Engineer: How does a nanobody grip a site that mixes exposed strand backbone, aromatic rings and charges of both signs? The target is a NIPSNAP domain-containing protein from Bacillaceae.

Target sequence: MVIYRVKTYKISEKNLELFNEFFIQYLFPNQIKNGSSLIGRWVNSSKNKVTAIWAYENYNHYEEIERKIRQTKMHKEAKKRKKELPKLFISSSQEFWEMTGDYKEKERNSSETVDI

Starting nanobody: QVQLQESGGGLVQPGGSLRLSCAASGFTSSGDPMRWYRQAPGEEREFVAFIDSSGSYTNYADSVKGRFTISRDNGKNTLYLQMNSLKPEDTAVYFCVAEDALSDYSWGQGTQVTVSS

The two are predicted to dock like this:
């Protein structure tokens, strides 16, 4: 069953641009290369919270991807770069969620015209 | 930098129970996902259980489902593993693991669990 990894970061607004640059240069490529699917990554209107949502086939798929990422050269480079940067975020959290139903639009096999 | 210290291991008879605790110290948020791993002599470390930041999502290795329960108290920065219906094959060193925001693991030193007559 597909699961959704919801990562939320508390940040200082002044660090938003740098955090976004670090994500796109060091985190996102490694996730994609190793099989993660990004649903989206958003900032709130106060620009002090960033949330990213990733989809996985199941928990084991998530764990296998993370294991592969931890062994990559890009992961080691990301850690080294992060030490050279100011603190990008204050704290983070991670939750796993499930969809409440199937919300993909389906072709309806309707032979009737719907009246208004 | 998080520091992890397990406790609650020991010798127990088959069918018995133990509760492991892992105290997190240093700077850690309630936001770190946490895990239990175990390692028997001559074997690689084996995943046991996972818990997310809120404590609401959990996952278990098939070998422990229905017998072990992972939980956390974020107010005390403490992770737990309730181990019931223990079997000789559960004998191992048990490790508490925290995952930082870069998905790196921080490992505790481990606590020995021995299930023997």
């Amino acid at each position: 069953m597909v699961i959704y990894r919801v990562k939320t970061y508390k940040i200082s607004e002044k660090n938003l641009e740098l955090f976004n640059e670090f994500f796109i240069q060091y985190l996102f490529p490694n996730q994609i290369k190793n099989g993660s699917s990004l649903i989206g990554r958003w900032v709130n209107s106060s620009k002090n919270k960033v949330t990213a949502i990733w989809a996985y086939e199941n928990y084991n798929h998530y764990e296998e991807i993370e294991r592969k990422i931890r062994q990559t050269k890009m992961h080691k480079e990301a850690k080294k770069r992060k030490k050279e940067l100011p603190k990008l975020f204050i704290s983070s959290s991670q939750e796993f969620w499930e969809m409440t139903g199937d919300y993909k639009e389906k072709e309806r096999n309707s032979s009737e015209t719907v009246d208004i | 930098q998080v520091q992890l210290q397990e406790s609650g291991g020991g010798l127990v008879q088959p069918g018995g129970s133990l509760r492991l605790s892992c105290a997190a110290s240093g700077f850690t948020s309630s936001g770190d996902p946490m895990r239990w791993y175990r390692q028997a002599p001559g074997e690689e470390r084996e995943f046991v259980a996972f818990i997310d930041s809120s404590g609401s999502y959990t996952n278990y290795a098939d070998s422990v489902k229905g017998r072990f329960t992972i939980s956390r108290d974020n107010g005390k920065n403490t992770l737990y593993l309730q181990m019931n219906s223990l079997k000789p094959e559960d004998t191992a060193v048990y490790f508490c693991v925290a995952e930082d925001a870069l998905s790196d693991y921080s490992w505790g030193q481990g606590t020995q669990v021995t299930v023997s007559s």

Analyst: It has to pay for displacing water with well-matched contacts. All structures and outcomes here are computed by a model, not measured. Numbering is sequential along each chain, with no antibody scheme. Every substitution is in the binder, and each mutant is compared with the best design so far.

Engineer: What does Ser29 to Gly do in CDR1?

Analyst: Computed binding stays about level. Serine hydrogen-bonds to the backbone of target Ser92, while glycine makes no lasting contact, so that bond seems dispensable. The starting design stays.

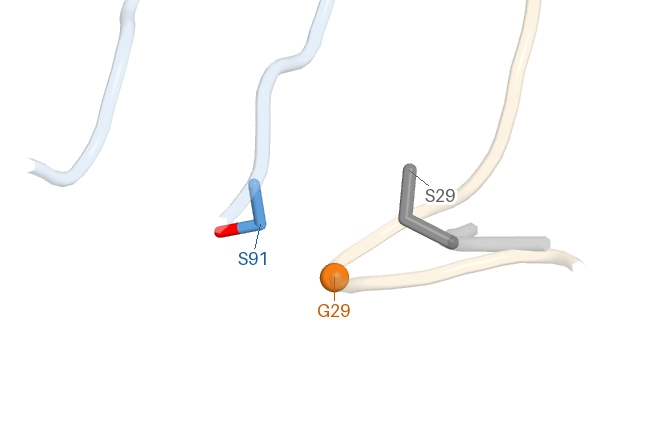
Ser29 to Gly near target Ser91, with the old side chain gray, the new residue orange and the target blue. Dashes in these pictures mark polar contacts in a single prediction; the description keeps to bonds found in a majority of the models.

Engineer: And Arg35 to Tyr in CDR1, with Ser103 to Ala in CDR3?

Analyst: Computed binding goes down sharply. Arg35 had a hydrogen bond to target Tyr62 and a salt bridge to Glu63, while Ser103 bonded to target Arg5, Glu66 and Arg70. The mutant has no reliable pose, and either substitution could be responsible.

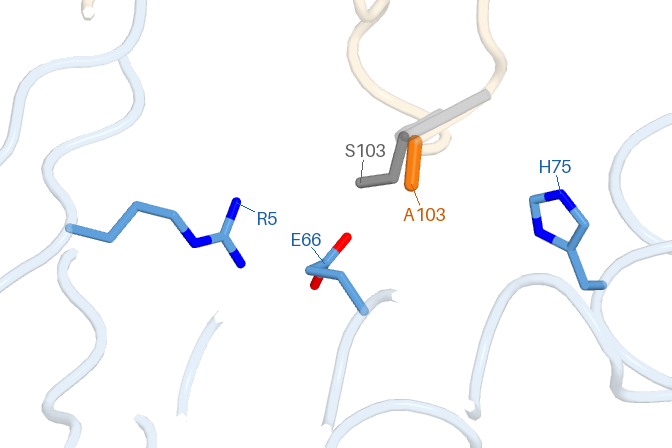
Ser103 to Ala, with target Arg5, Glu66 and His75.

Engineer: What about Ser54 to Asp and Tyr57 to Glu in CDR2?

Analyst: They send computed binding far down. Position 54 loses its packing on target Glu95, and Glu57 only grazes target Phe96, where tyrosine lay against both Tyr59 and Phe96. Carboxylates plausibly suit neither an acidic neighbour nor an aromatic patch.

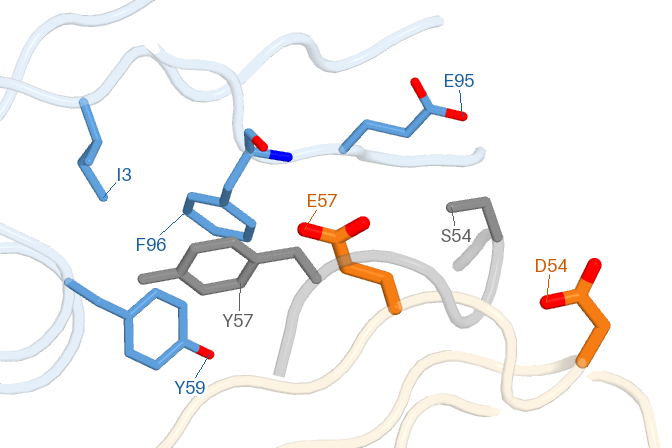
Tyr57 to Glu and Ser54 to Asp, with target Tyr59, Glu95 and Phe96.

Engineer: Tyr57 to Asp alone?

Analyst: Computed binding goes down steeply, and no dependable pose emerges. This isolates position 57: a short, charged side chain apparently cannot replace a ring against target Tyr59 and Phe96.

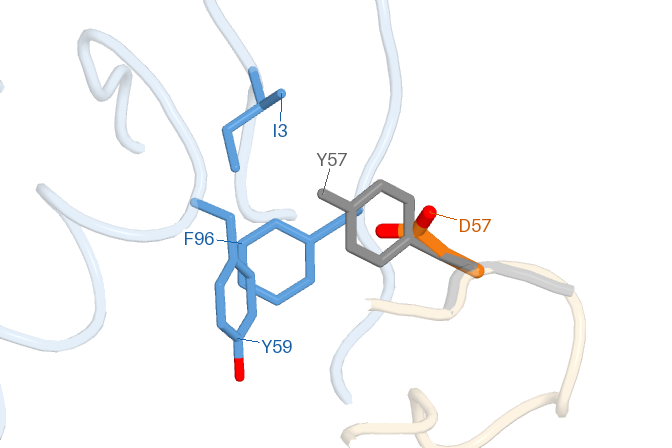
Tyr57 to Asp, overlaid on the earlier pose, with target Ile3, Tyr59 and Phe96.

Engineer: How does Asp52 to Asn fare in CDR2?

Analyst: There is a large drop in computed binding. Aspartate packs on target Glu95 and hydrogen-bonds to the backbone of Phe96, whereas asparagine merely brushes that strand. A carboxylate probably accepts the backbone bond better than a neutral amide does.

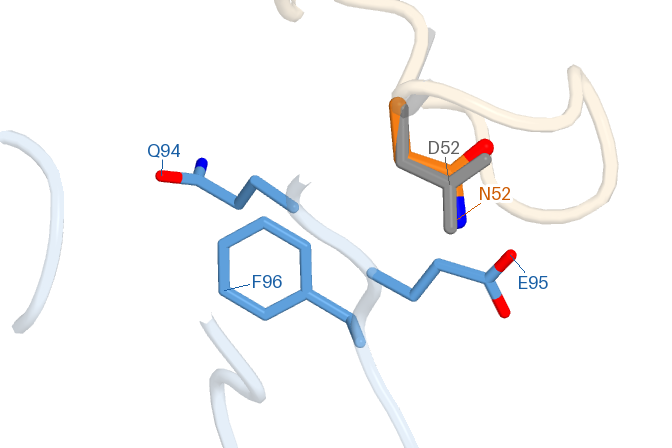
Asp52 to Asn, with target Gln94, Glu95 and Phe96.

Engineer: Tyr57 to Arg together with Ser103 to Thr?

Analyst: Again computed binding goes down heavily. The ring that met target Tyr59 and Phe96 is gone, and the serine that bonded to target Arg5 and Glu66 is exchanged for a branched residue. With no trustworthy pose, their effects cannot be separated.

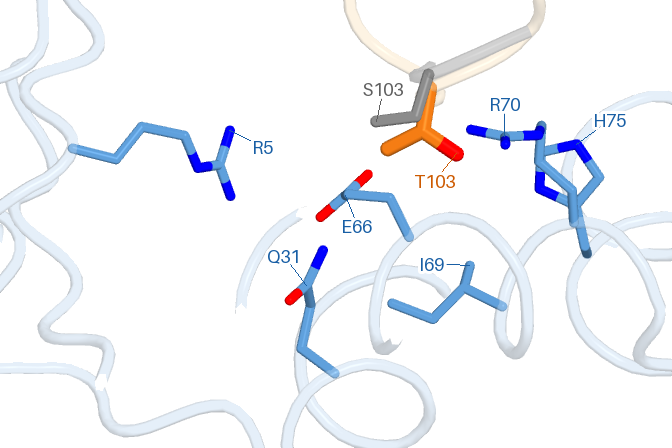
Ser103 to Thr, with target Arg5, Glu66 and Arg70.

Engineer: What happens with Pro33 to Leu in CDR1?

Analyst: Computed binding goes up. Proline packs on target Gln94, and leucine reaches Phe96 as well. The extra nonpolar contact seems to outweigh some packing lost by binder Leu102 and Asp104. This becomes the best design so far.

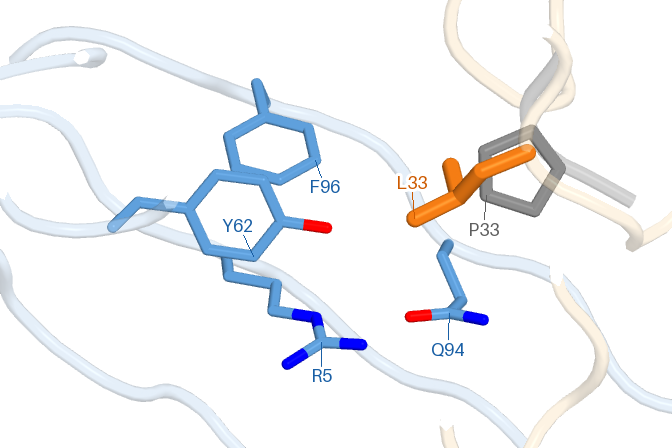
Pro33 to Leu, with target Tyr62, Gln94 and Phe96.

Engineer: On that background, Asp52 to Gly?

Analyst: Down goes computed binding, by a wide margin. Glycine gives up the packing on target Glu95 and the bond to the Phe96 backbone, hardly reaching even Gln94. Together with the asparagine result, this suggests the carboxylate anchors CDR2.

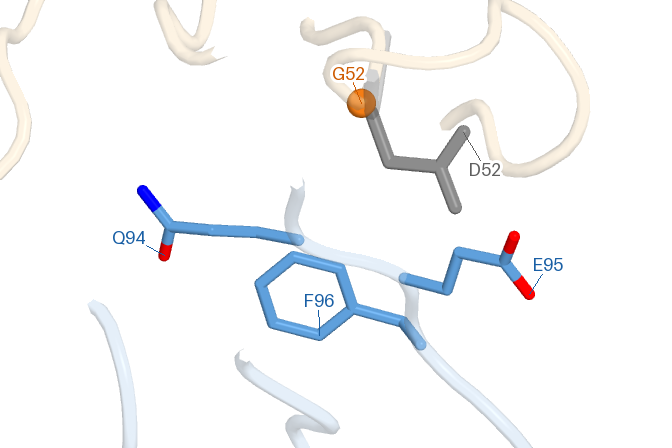
Asp52 to Gly, with target Gln94, Glu95 and Phe96.

Engineer: Tyr57 to Phe with Ser103 to Asn?

Analyst: The pair takes computed binding up. Phenylalanine still packs on target Tyr59 and Phe96, so the hydroxyl appears unnecessary. Position 103 trades a hydrogen bond to target Glu66 for one to Lys7, and binder Gly31 and Tyr37 gain bonds to target Gln94 and Glu63. Neither substitution can take sole credit, and both carry forward.

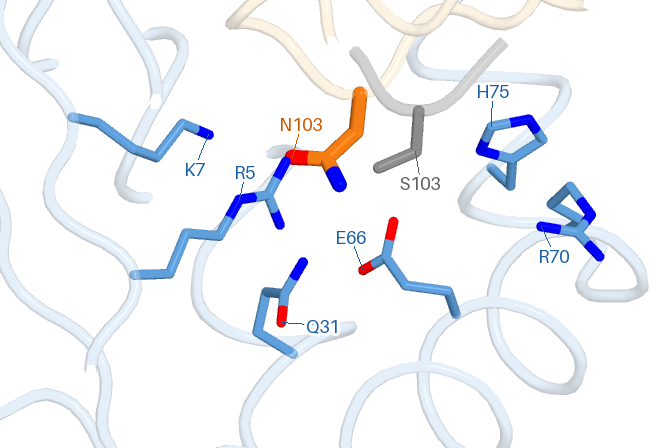
Ser103 to Asn, with target Arg5, Lys7 and Glu66.

Engineer: Tyr105 to Trp in CDR3?

Analyst: Computed binding is essentially unchanged. Tyrosine bonds to target Glu66, Arg70 and Lys79 and packs on Arg70 and His75, while tryptophan keeps only the Arg70 packing. Binder Asn103 gains a bond to target Arg5, but the contacts don't fully explain the tie. Tyrosine stays.

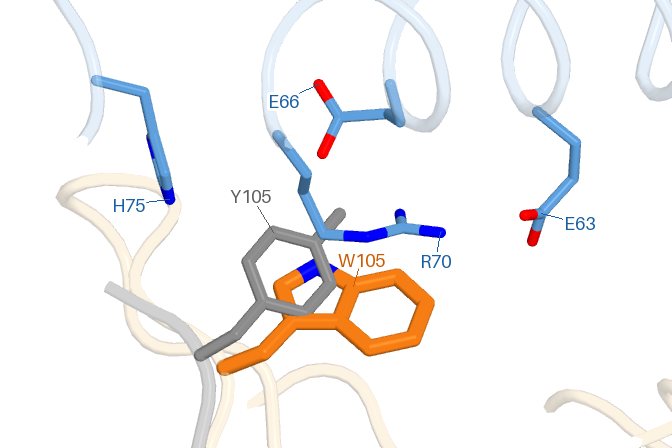
Tyr105 to Trp, with target Glu66, Arg70 and His75.

Engineer: Phe27 to Gln in CDR1, plus Ser53 to Asn in CDR2?

Analyst: Here computed binding goes down. Position 27 stops packing on target Lys87. Asn53 keeps the backbone-to-backbone bond with target Gln94 but lacks serine's additional bond to that backbone. Binder Tyr37 also loses its bonds to target Glu63 and Arg70, so the cause is ambiguous.

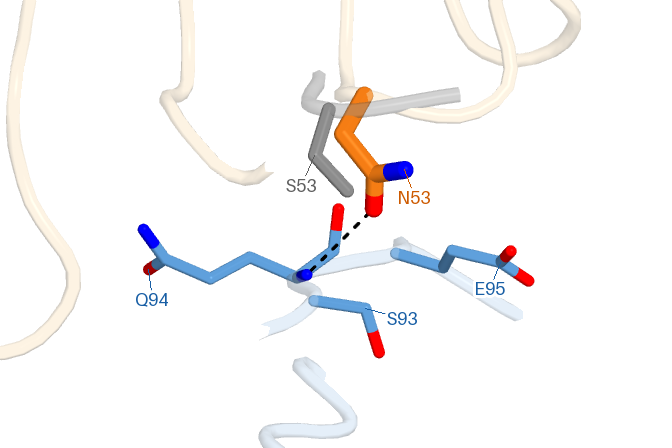
Ser53 to Asn, with target Ser93, Gln94 and Glu95.

Engineer: Leu102 to Tyr in CDR3?

Analyst: That brings computed binding down. Leucine nestles among target Phe19, Phe22, Leu27, Lys82 and Phe89, and tyrosine loses Phe19 and Leu27. The longer, polar-tipped ring probably fits this greasy pocket less well.

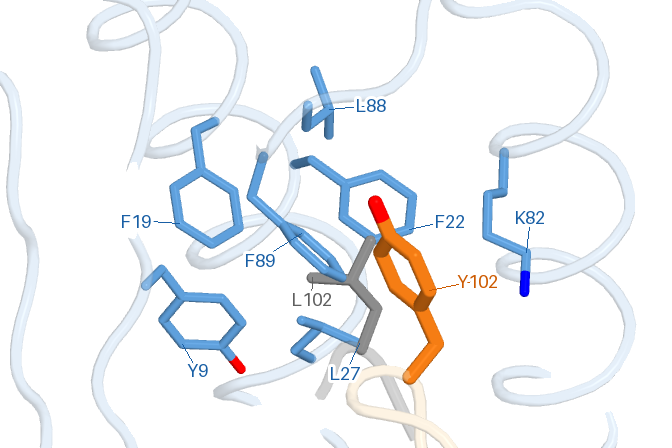
Leu102 to Tyr, with target Phe19, Phe22, Leu27, Lys82 and Phe89.

Engineer: Phe27 to Glu with Asn103 to Asp?

Analyst: Computed binding goes up, making this the best design so far. Glu27 gives up the packing on target Lys87 and finds no stable partner. Asp103 replaces a hydrogen bond to target Lys7 with salt bridges to Arg5 and Lys7, plus a bond to Gln31. Charge pairing is a plausible explanation, though neither substitution is tested alone.

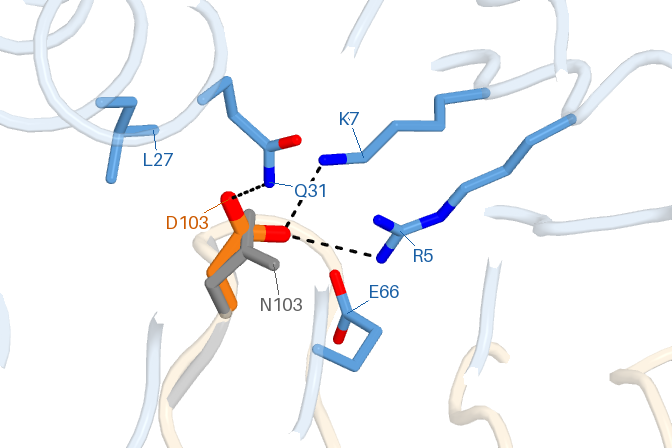
Asn103 to Asp, with target Arg5, Lys7 and Gln31.

Engineer: Leu33 to His, along with Phe50 to Arg in CDR2?

Analyst: Computed binding goes a long way down, and the pose shifts. Leucine packed on target Gln94 and Phe96, and phenylalanine on Tyr59, Tyr62 and Phe96. Both replacements hydrogen-bond to target Tyr59, and arginine pairs with Glu63, but these polar contacts apparently cannot make up for the disrupted nonpolar cluster.

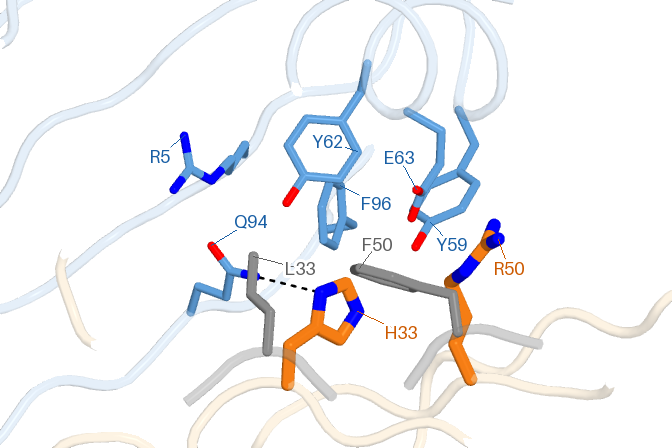
Leu33 to His and Phe50 to Arg, with target Tyr59, Tyr62, Glu63 and Phe96.

Engineer: Asp100 to Arg in CDR3?

Analyst: With that reversal, computed binding goes down. Aspartate forms a salt bridge with target Lys82 and a backbone bond to Gln94, whereas arginine only skims Gln94. A positive charge is likely a poor match for the lysine.

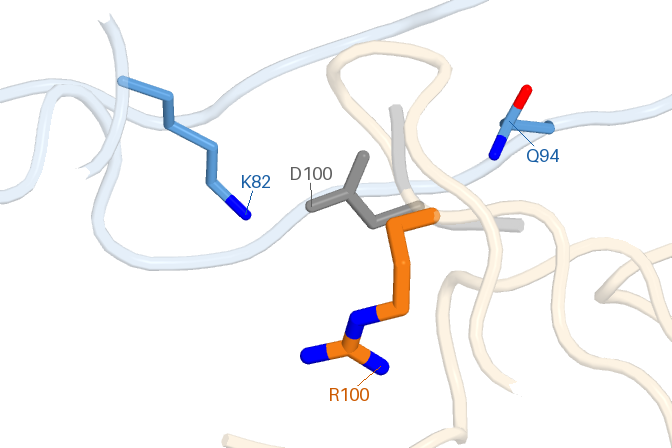
Asp100 to Arg, with target Lys82 and Gln94.

Engineer: Asp32 to Glu with Arg35 to Met, both in CDR1?

Analyst: The result is that computed binding goes down. Either acid at 32 scarcely meets target Gln94, while methionine forfeits arginine's bonds to target Tyr62 and Glu63. That loss is the likelier cause, despite removing a like charge near target Arg70.

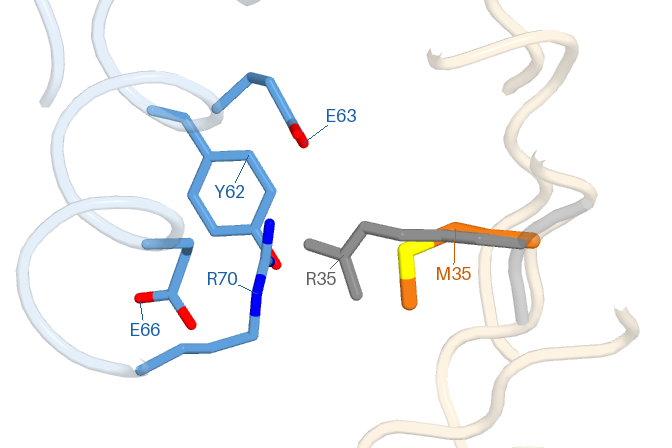
Arg35 to Met, with target Tyr62, Glu63 and Arg70.

Engineer: Which design comes out best overall?

Analyst: The one carrying Phe27 to Glu, Pro33 to Leu, Tyr57 to Phe and Ser103 to Asp. Its computed binding is far above the start's, and its interface is confidently predicted.

Final nanobody: QVQLQESGGGLVQPGGSLRLSCAASGETSSGDLMRWYRQAPGEEREFVAFIDSSGSFTNYADSVKGRFTISRDNGKNTLYLQMNSLKPEDTAVYFCVAEDALDDYSWGQGTQVTVSS

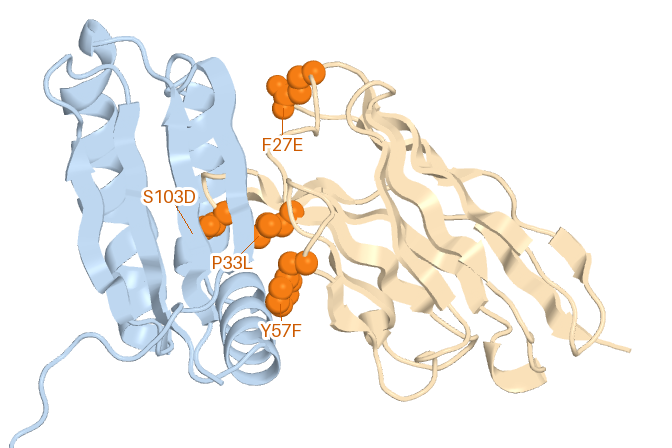
The final complex, with the target pale blue, the binder pale orange and the changed side chains as orange spheres.

Engineer: So what does this target want from a binder?

Analyst: The predictions favor nonpolar cover for the patch around target Tyr59 and Phe96, supplied by binder Leu33, Phe50 and a ring at 57. They also favor leucine at 102 in the pocket lined by target Phe19, Phe22 and Leu27. Along the target's exposed strand, binder Asp52 and Ser53 provide hydrogen bonds to the backbone.

Charges are best placed opposite their complements: binder Asp103 by target Arg5 and Lys7, binder Asp100 by target Lys82, and binder Arg35 by target Glu63, although only position 100 is tested alone. Positions 29 and 105 tolerate the substitutions tried. The predictions argue against charge at 57, removing the carboxylate at 52, tyrosine at 102, arginine at 100, and making 33 and 50 polar together.